Designing a nanobody against a bacterial DUF5615 protein

The target is a bacterial DUF5615 domain-containing protein: MKPRFLLDENVSLNVQTQLKRLGNEIVVLAVGDPDAPSKGTQDPEILLWLEANDFILVTENRRTMPDHLTRHYEEGHFVPGILWIRPRTSLGRIVETLFQLWLSSEHEQFLHRNEFIP

The starting binder is a nanobody of 124 residues: QVQLQESGGGLVQAGGSLRLSCTTSGRTSSILHVSWFRQAPGEEREFVGAIVVGNDRTYYADSVKGRFTISRDNAKNTFYLQMNSLKTEDTAVYYCAALAAVIVGGELLIADYWGQGTQVTVSS

Co-folded model of the target and the binder:
């Protein structure tokens, strides 16, 4: 199966729009979408949602997320994967990178990965 | 910091079994989970399985479910990948990786540490 992406609240919705234009079948949700966590959902709840729904997180949150991830794993949970957006990465680079990863990878190849993008 | 060393690879007949070890050292109490990956020549690295250190919950790729089992021995700081009913398509370099919570310059970070890999060859 192909990777499924959840865009964190602070990631531009244009990333979602541009990915869907490149591949209509790409599964990419954003926080706030009807089938995704609501805007304002706290990090621990996001992590539980990722685990339950088998989504890979795309996020810029490097300040508080590491502490929440540590607690999440200490409590015996896991996440399918996290892609960390490097500072000052343009929207076009984010879209291109995610699209290339989607083209070249299966969902299982992302499992338990912790990577910076681009 | 965390160091990982794989061992136990080698040549085995199809249908056979092999146990890989991943011995950890350094700040091993910071390890959150350990994963096994494999990479065959000319292919992308693929996930094999993982164990969550907090409660020993295990998770496996569909291609190895029911054949591979991950376990650990805390006294030896070692994680195991038991591989049964091996197939020629299981031939690869196998890596263990640890996801760890580390403090660098007063800040909490999540980091990956990788072993050097061990070759597994399954002959028909």

Every structure and outcome here is a computed prediction, and no binding has been measured. Residues are numbered sequentially along each chain, without an antibody numbering scheme.

The site runs from a target helix bearing Pro66, Asp67, Leu69, Thr70 and Tyr73, through a loop with Gly76 and Phe78, to a patch around His112 and Asn114. Of the nanobody's three binding loops, CDR1 meets Thr70 and Tyr73, CDR2 covers the Gly76 loop, and CDR3 lies along the helix and reaches Asn114. The framework joins in, resting its Phe47 against target Leu111 and His112. Each candidate carries mutations in the nanobody and is compared with its parent, the best design so far.

What happens with Gly54→Ala + Tyr59→Ile in CDR2, together with Ala111→Ile in CDR3? The candidate is predicted to boost binding, and it becomes the parent. Ala54 settles against target Glu74, which glycine only grazes. Ile59 lies against target Phe78 and His112, whereas tyrosine merely brushes His112. Position 111 hardly reaches target Asn114 either way, so closer CDR2 packing is the likely explanation, though no single mutation can take the credit.

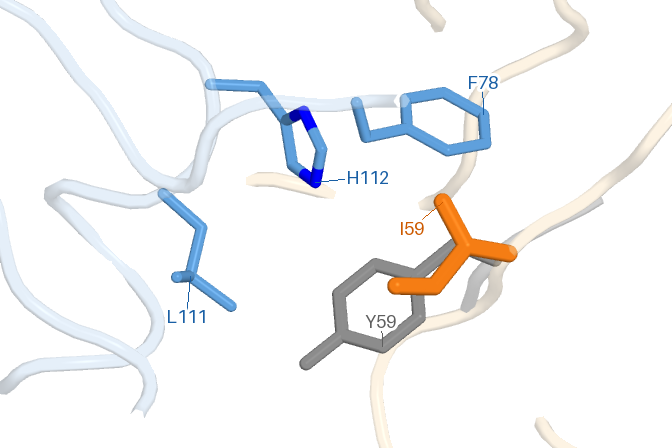
Tyr59→Ile beside target Phe78, Leu111 and His112, with the old side chain gray, the new one orange and target residues blue. Throughout, dashed lines are the polar contacts of just the one model drawn; the discussion ignores those that don't recur across predictions.

How does CDR2 respond to Asn55→Tyr + Arg57→Ile + Ile59→Thr? Predicted binding is greatly diminished. In the parent, Asn55 hydrogen-bonds to the backbone of target Gly76, Arg57 forms a salt bridge with target Glu51, and both Arg57 and Ile59 touch target Phe78. The candidate cannot be placed reliably on the target, so we can only infer that disturbing all these contacts at once is too much.

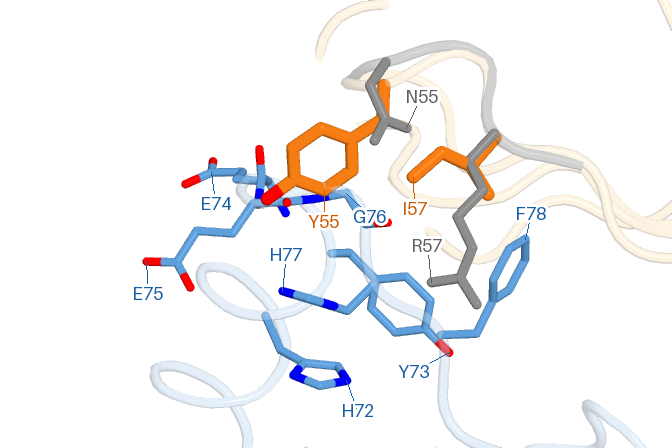
Asn55→Tyr and Arg57→Ile, laid onto the parent's pose along target His72 to Phe78.

What about Val52→Phe + Arg57→Met, in the same loop? This pair is predicted to diminish binding sharply. Phe52 meets target Tyr73 and Phe78, where valine meets Gly76 and Phe78. Met57 stays on Phe78 but has no charge to offer Glu51. Binder Phe37, Asn55 and Ile59 also lose contacts, which suggests that the larger ring shifts the nanobody's seating.

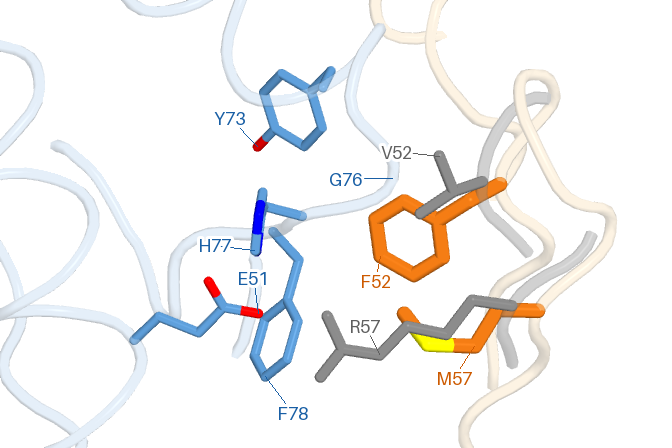
Val52→Phe and Arg57→Met among target Glu51, Tyr73, Gly76 and Phe78.

And if CDR2 takes Asn55→Ser + Arg57→Leu? Predicted binding is about unchanged, and the parent stays. Serine's hydroxyl can stand in for the asparagine amide, and the hydrogen bond to the target Gly76 backbone survives. Leu57 gives up the salt bridge but still covers target Phe78. The charge at 57 therefore seems dispensable, at least in this pairing.

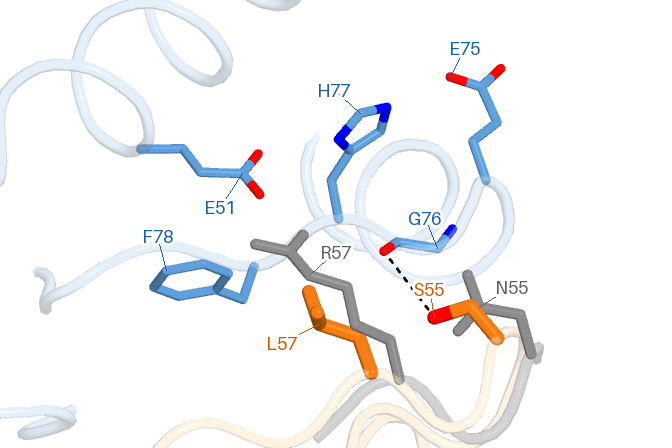
Asn55→Ser and Arg57→Leu near target Glu51, Gly76 and Phe78.

What would you expect from His33→Arg + Ile59→Tyr, in CDR1 and CDR2? A boost in binding is predicted, and both mutations are carried forward. His33 simply leans on target Tyr73, while the longer arginine lies against both Tyr73 and His112 and hydrogen-bonds to each, including the His112 backbone. Tyr59 keeps target Phe78 but lets go of His112. Nearby, binder Val52 gains Tyr73 and Arg57 leaves Phe78. Arginine's reach plausibly helps, although it is not tested alone.

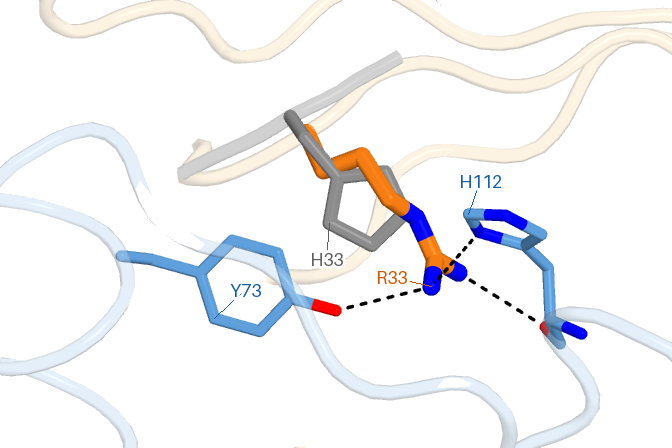
His33→Arg with target Tyr73 and His112.

Where does Val52→Ile + Val104→Ile + Leu108→Lys, spanning CDR2 and CDR3, take us? It is predicted to leave binding much as it is, so it is not kept. Ile52 touches target Tyr73 and Gly76 just as valine does, and position 104 has no lasting contact. Lys108 remains on target Pro66 and pairs its positive charge with Asp67, which leucine can only rest against. Meanwhile binder Arg57 loses its salt bridge, so gains and losses may cancel.

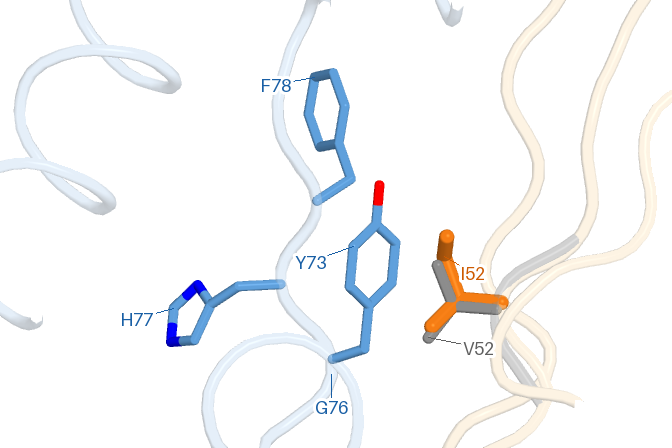
Val52→Ile beside target Tyr73, Gly76, His77 and Phe78.

How do Ala50→Tyr + Leu109→Phe, in CDR2 and CDR3, fare? They are predicted to diminish binding by a large margin. Ala50 scarcely reaches target His112, whereas Tyr50 presses on both His112 and Phe78, and binder Arg57 regains Phe78. Position 109 stays at the fringe, near target Arg62. These contacts do not explain the loss, though crowding by the new rings is possible.

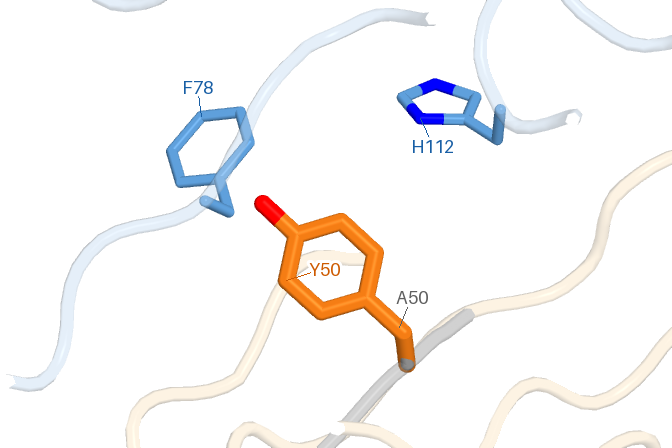
Ala50→Tyr next to target Phe78 and His112.

What follows from Leu32→Tyr + Arg33→Trp + Asp112→Trp, in CDR1 and CDR3? Modelled binding is severely diminished, and no dependable complex emerges. The parent's Leu32 sits on target Thr70 and Tyr73, its Arg33 bonds to Tyr73 and His112, and its Asp112 only skims target Asn114. Adjacent large rings may not fit against the helix, but the CDR3 mutation could also contribute.

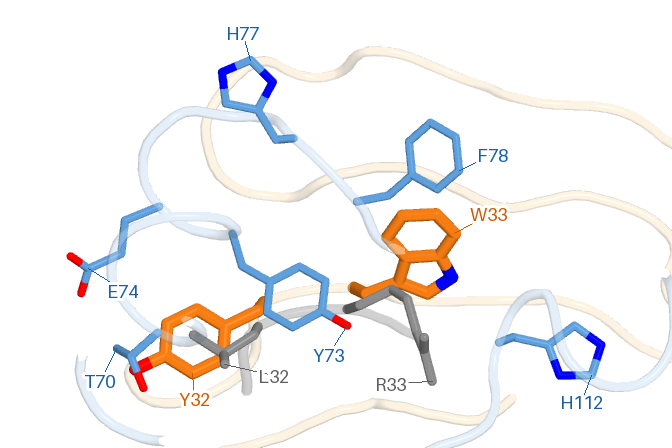
Leu32→Tyr and Arg33→Trp with target Thr70, Tyr73, Phe78 and His112.

Now what of Tyr59→Ile + Leu108→Lys, in CDR2 and CDR3? Together they are predicted to boost binding, giving a new parent. Ile59 again spans target Phe78 and His112. Lys108 keeps leucine's contact with target Pro66 and adds a salt bridge to Asp67 and a hydrogen bond to Thr70, a surface suited to a carbon chain with a charged tip. Binder Arg33, Ala50 and Val52 close around Phe78, although Asn55 leaves Gly76 and Arg33 no longer lies against His112. Since Lys108 also appears in a neutral candidate, any benefit from it seems to depend on its company.

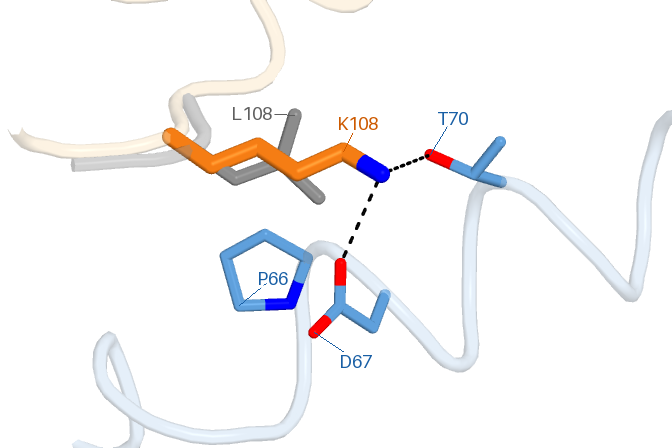
Leu108→Lys facing target Pro66, Asp67 and Thr70.

What do Val52→Trp + Glu107→Asp do in those same loops? The prediction is for greatly diminished binding, with no trustworthy placement. The parent's Val52 nestles among target Tyr73, Gly76 and Phe78, and its Glu107 forms a salt bridge with target Arg62. Tryptophan probably overfills a space that accepts valine or isoleucine, and the shorter aspartate may struggle to reach its partner.

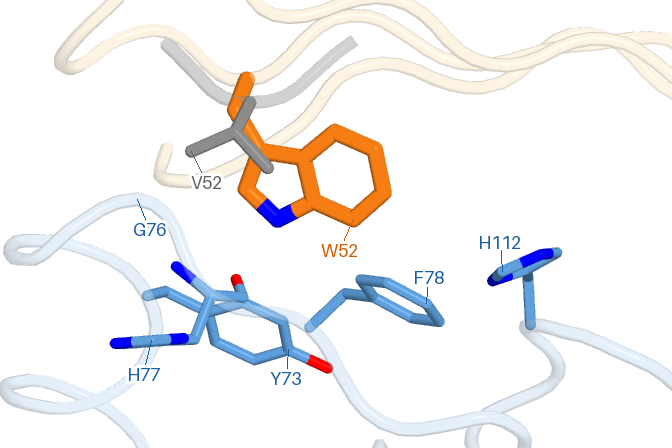
Val52→Trp among target Tyr73, Gly76, Phe78 and His112.

How does CDR3 take Ile110→Ala + Ile111→Phe? Binding is predicted to diminish steeply. Ile110 touches target Pro66, Leu69 and Trp84, and alanine retains only Leu69, along with the backbone hydrogen bond to Asn114. Phe111 remains as peripheral as Ile111. Binder Asn55 regains Gly76, but Arg33 and Arg57 lose hydrogen bonds and Glu107 loses its salt bridge. A smaller hydrophobic anchor, the new ring or both may unsettle the wider interface.

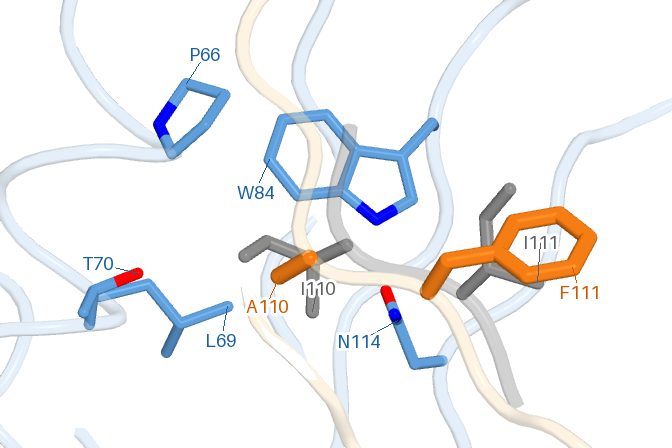
Ile110→Ala and Ile111→Phe near target Pro66, Leu69, Trp84 and Asn114.

What is your guess for Asn55→Gln + Asp112→Gly, in CDR2 and CDR3? The pair is predicted to diminish binding heavily, leaving the complex uncertain. In the parent these residues only graze target Gly76 and Asn114, respectively, so direct contacts offer little explanation. Glycine might make CDR3 too flexible, but that is conjecture.

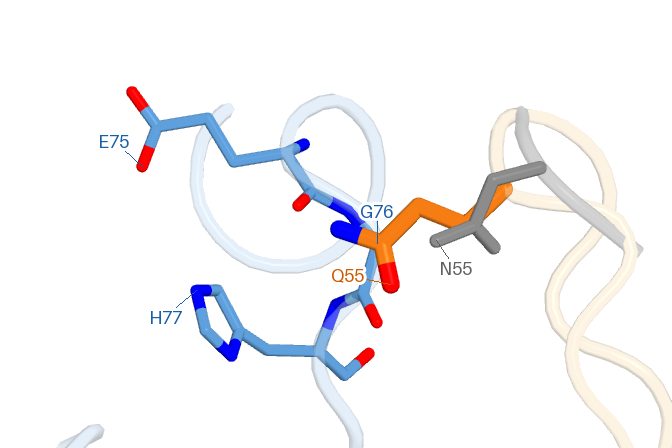
Asn55→Gln, laid onto the parent's pose beside target Glu75, Gly76 and His77.

And Ile59→Trp + Lys108→Tyr + Ile110→Ser, again in CDR2 and CDR3? Computed binding is much diminished, and the nanobody finds no convincing position. The mutations put a bulky ring where Ile59 meets target Phe78 and His112, remove the charge that pairs with target Asp67, and offer a small polar side chain to target Leu69 and Trp84. Any of them could be responsible.

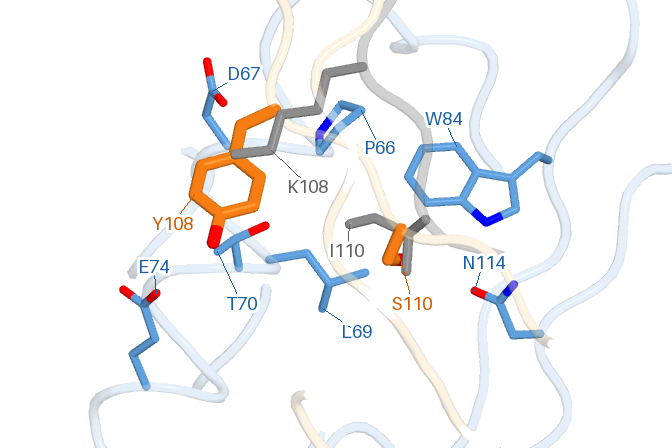
Lys108→Tyr and Ile110→Ser, laid onto the parent's pose near target Pro66, Asp67, Leu69 and Trp84.

What comes of Ala50→Trp + Arg57→Asn in CDR2, with Lys108→Arg in CDR3? This candidate is predicted to diminish binding greatly, and its contacts cannot be read with confidence. The parent's Ala50 and Arg57 both touch target Phe78, with Arg57 also bonding to Glu51 and the Gly76 backbone. Arginine at 108 preserves the charge facing target Asp67. Suspicion falls on bulk at 50, echoing the tyrosine tried there, but neither companion is cleared.

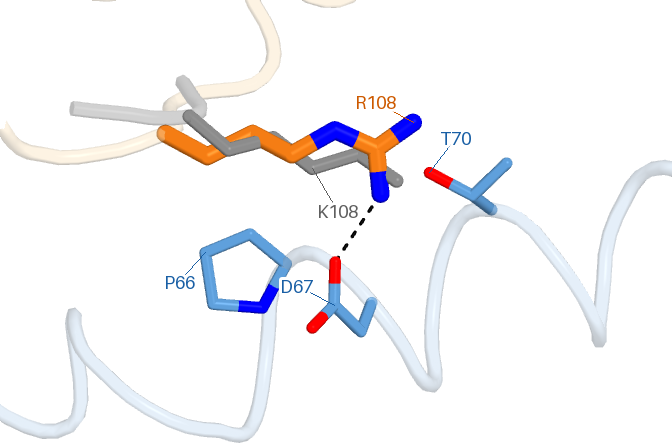
Lys108→Arg beside target Pro66, Asp67 and Thr70.

How does CDR1 respond to Leu32→Trp + Arg33→Leu? Strongly diminished binding is predicted. Trp32 keeps leucine's contacts with target Thr70 and Tyr73. Leu33 still touches Tyr73 but cannot hydrogen-bond to it through its side chain, and target Phe78 loses contact with binder positions 33, 50 and 52. The cost could lie in those losses or in the bulk at 32.

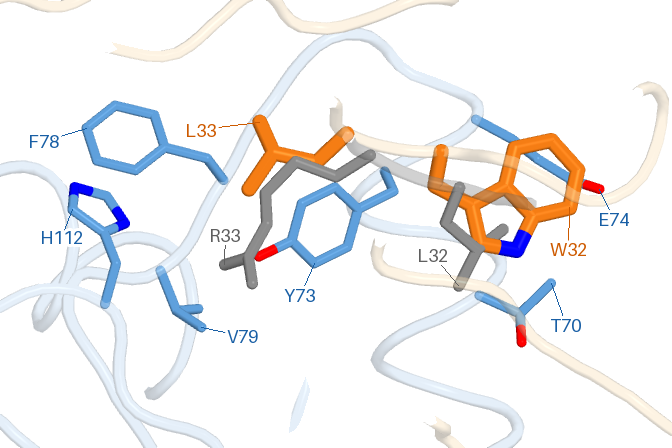
Leu32→Trp and Arg33→Leu with target Thr70, Tyr73, Phe78 and His112.

What about Arg33→Ser + Ile110→Leu, in CDR1 and CDR3? Predicted binding holds roughly level, and the parent is retained. Ser33 touches target Tyr73 without the hydrogen bond, and the same Phe78 contacts disappear, so those losses alone probably do not explain the previous result. Leu110 gives up target Pro66 and Trp84 but holds Leu69 and the backbone bond to Asn114. Binder Asn55 returns to Gly76 and Lys108 adds packing against Asp67, which may compensate.

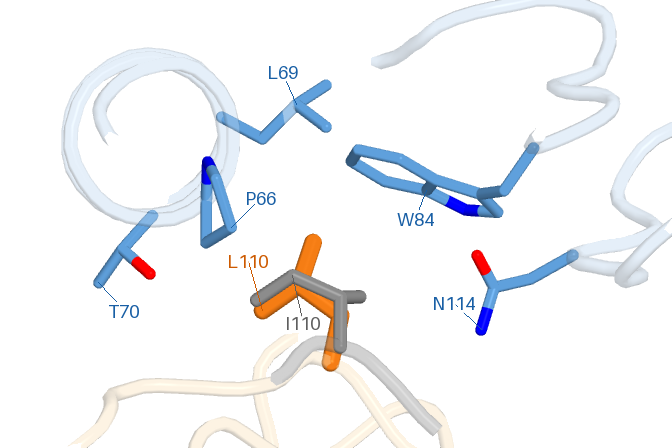
Ile110→Leu among target Pro66, Leu69, Trp84 and Asn114.

And if those positions take Arg33→Tyr + Ile110→Asn? This combination is predicted to diminish binding markedly. Tyr33 lies against target Tyr73 and His112 and hydrogen-bonds to His112 in place of Tyr73, while packing around Phe78 again thins. Asn110 keeps target Pro66 and Leu69 and bonds to Thr70, but loses Trp84 and the backbone bond to Asn114. A polar amide plausibly suits this hydrophobic patch poorly, though the ring at 33 may share the blame.

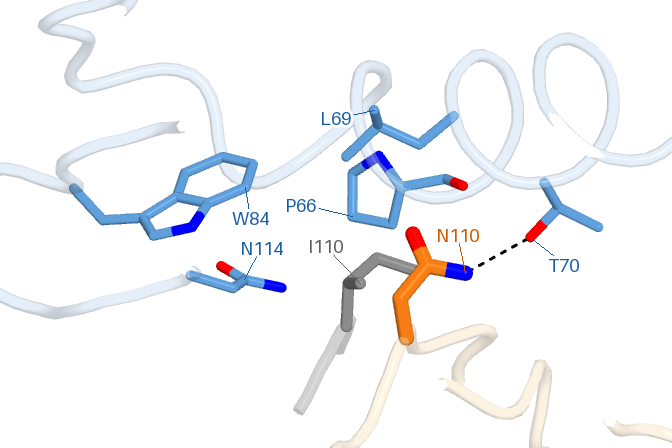
Ile110→Asn among target Pro66, Leu69, Thr70, Trp84 and Asn114.

The best design overall is the parent established by Tyr59→Ile + Leu108→Lys. Relative to the start it carries His33→Arg + Gly54→Ala + Tyr59→Ile + Leu108→Lys + Ala111→Ile, which together are predicted to boost binding greatly, with a confidently modelled interface.

Its sequence is: QVQLQESGGGLVQAGGSLRLSCTTSGRTSSILRVSWFRQAPGEEREFVGAIVVANDRTIYADSVKGRFTISRDNAKNTFYLQMNSLKTEDTAVYYCAALAAVIVGGEKLIIDYWGQGTQVTVSS

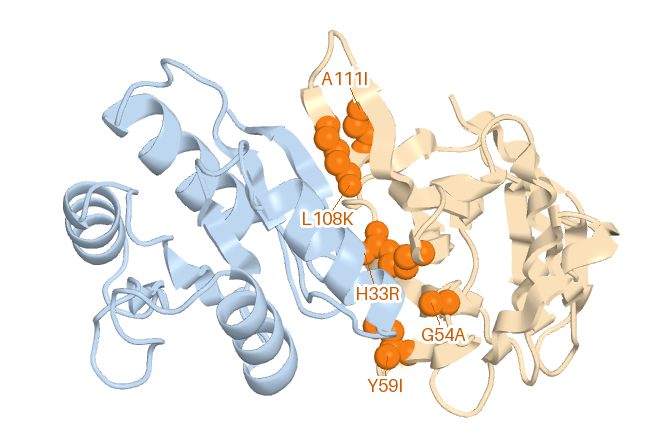
The whole final complex, with the target pale blue, the binder pale orange and the side chains that differ from the start as orange spheres.

So what does this target want from a binder? Around target Tyr73, Phe78 and His112, the predictions favor compact nonpolar side chains: binder Leu32, Ala50, Val52 and Ile59, with Ala54 against target Glu74. Arginine at 33 reaches across this surface, although serine is tolerated alongside Leu110. Position 57 accepts arginine, or leucine alongside Ser55, and its salt bridge appears optional. Binder Phe47 and Leu99 supply further packing and remain untested.

Along the target helix, the predictions favor lysine at binder position 108, facing Asp67 and Thr70, and isoleucine or leucine at 110, resting on Leu69 with its backbone bonded to Asn114. Binder Glu107 pairs with target Arg62 nearby. They disfavor candidates with aromatic rings at 32, 33, 50 or 52, or with small or polar residues at 110, though each of these is seen only alongside other mutations. In these models, a close fit of modest side chains does better than added bulk.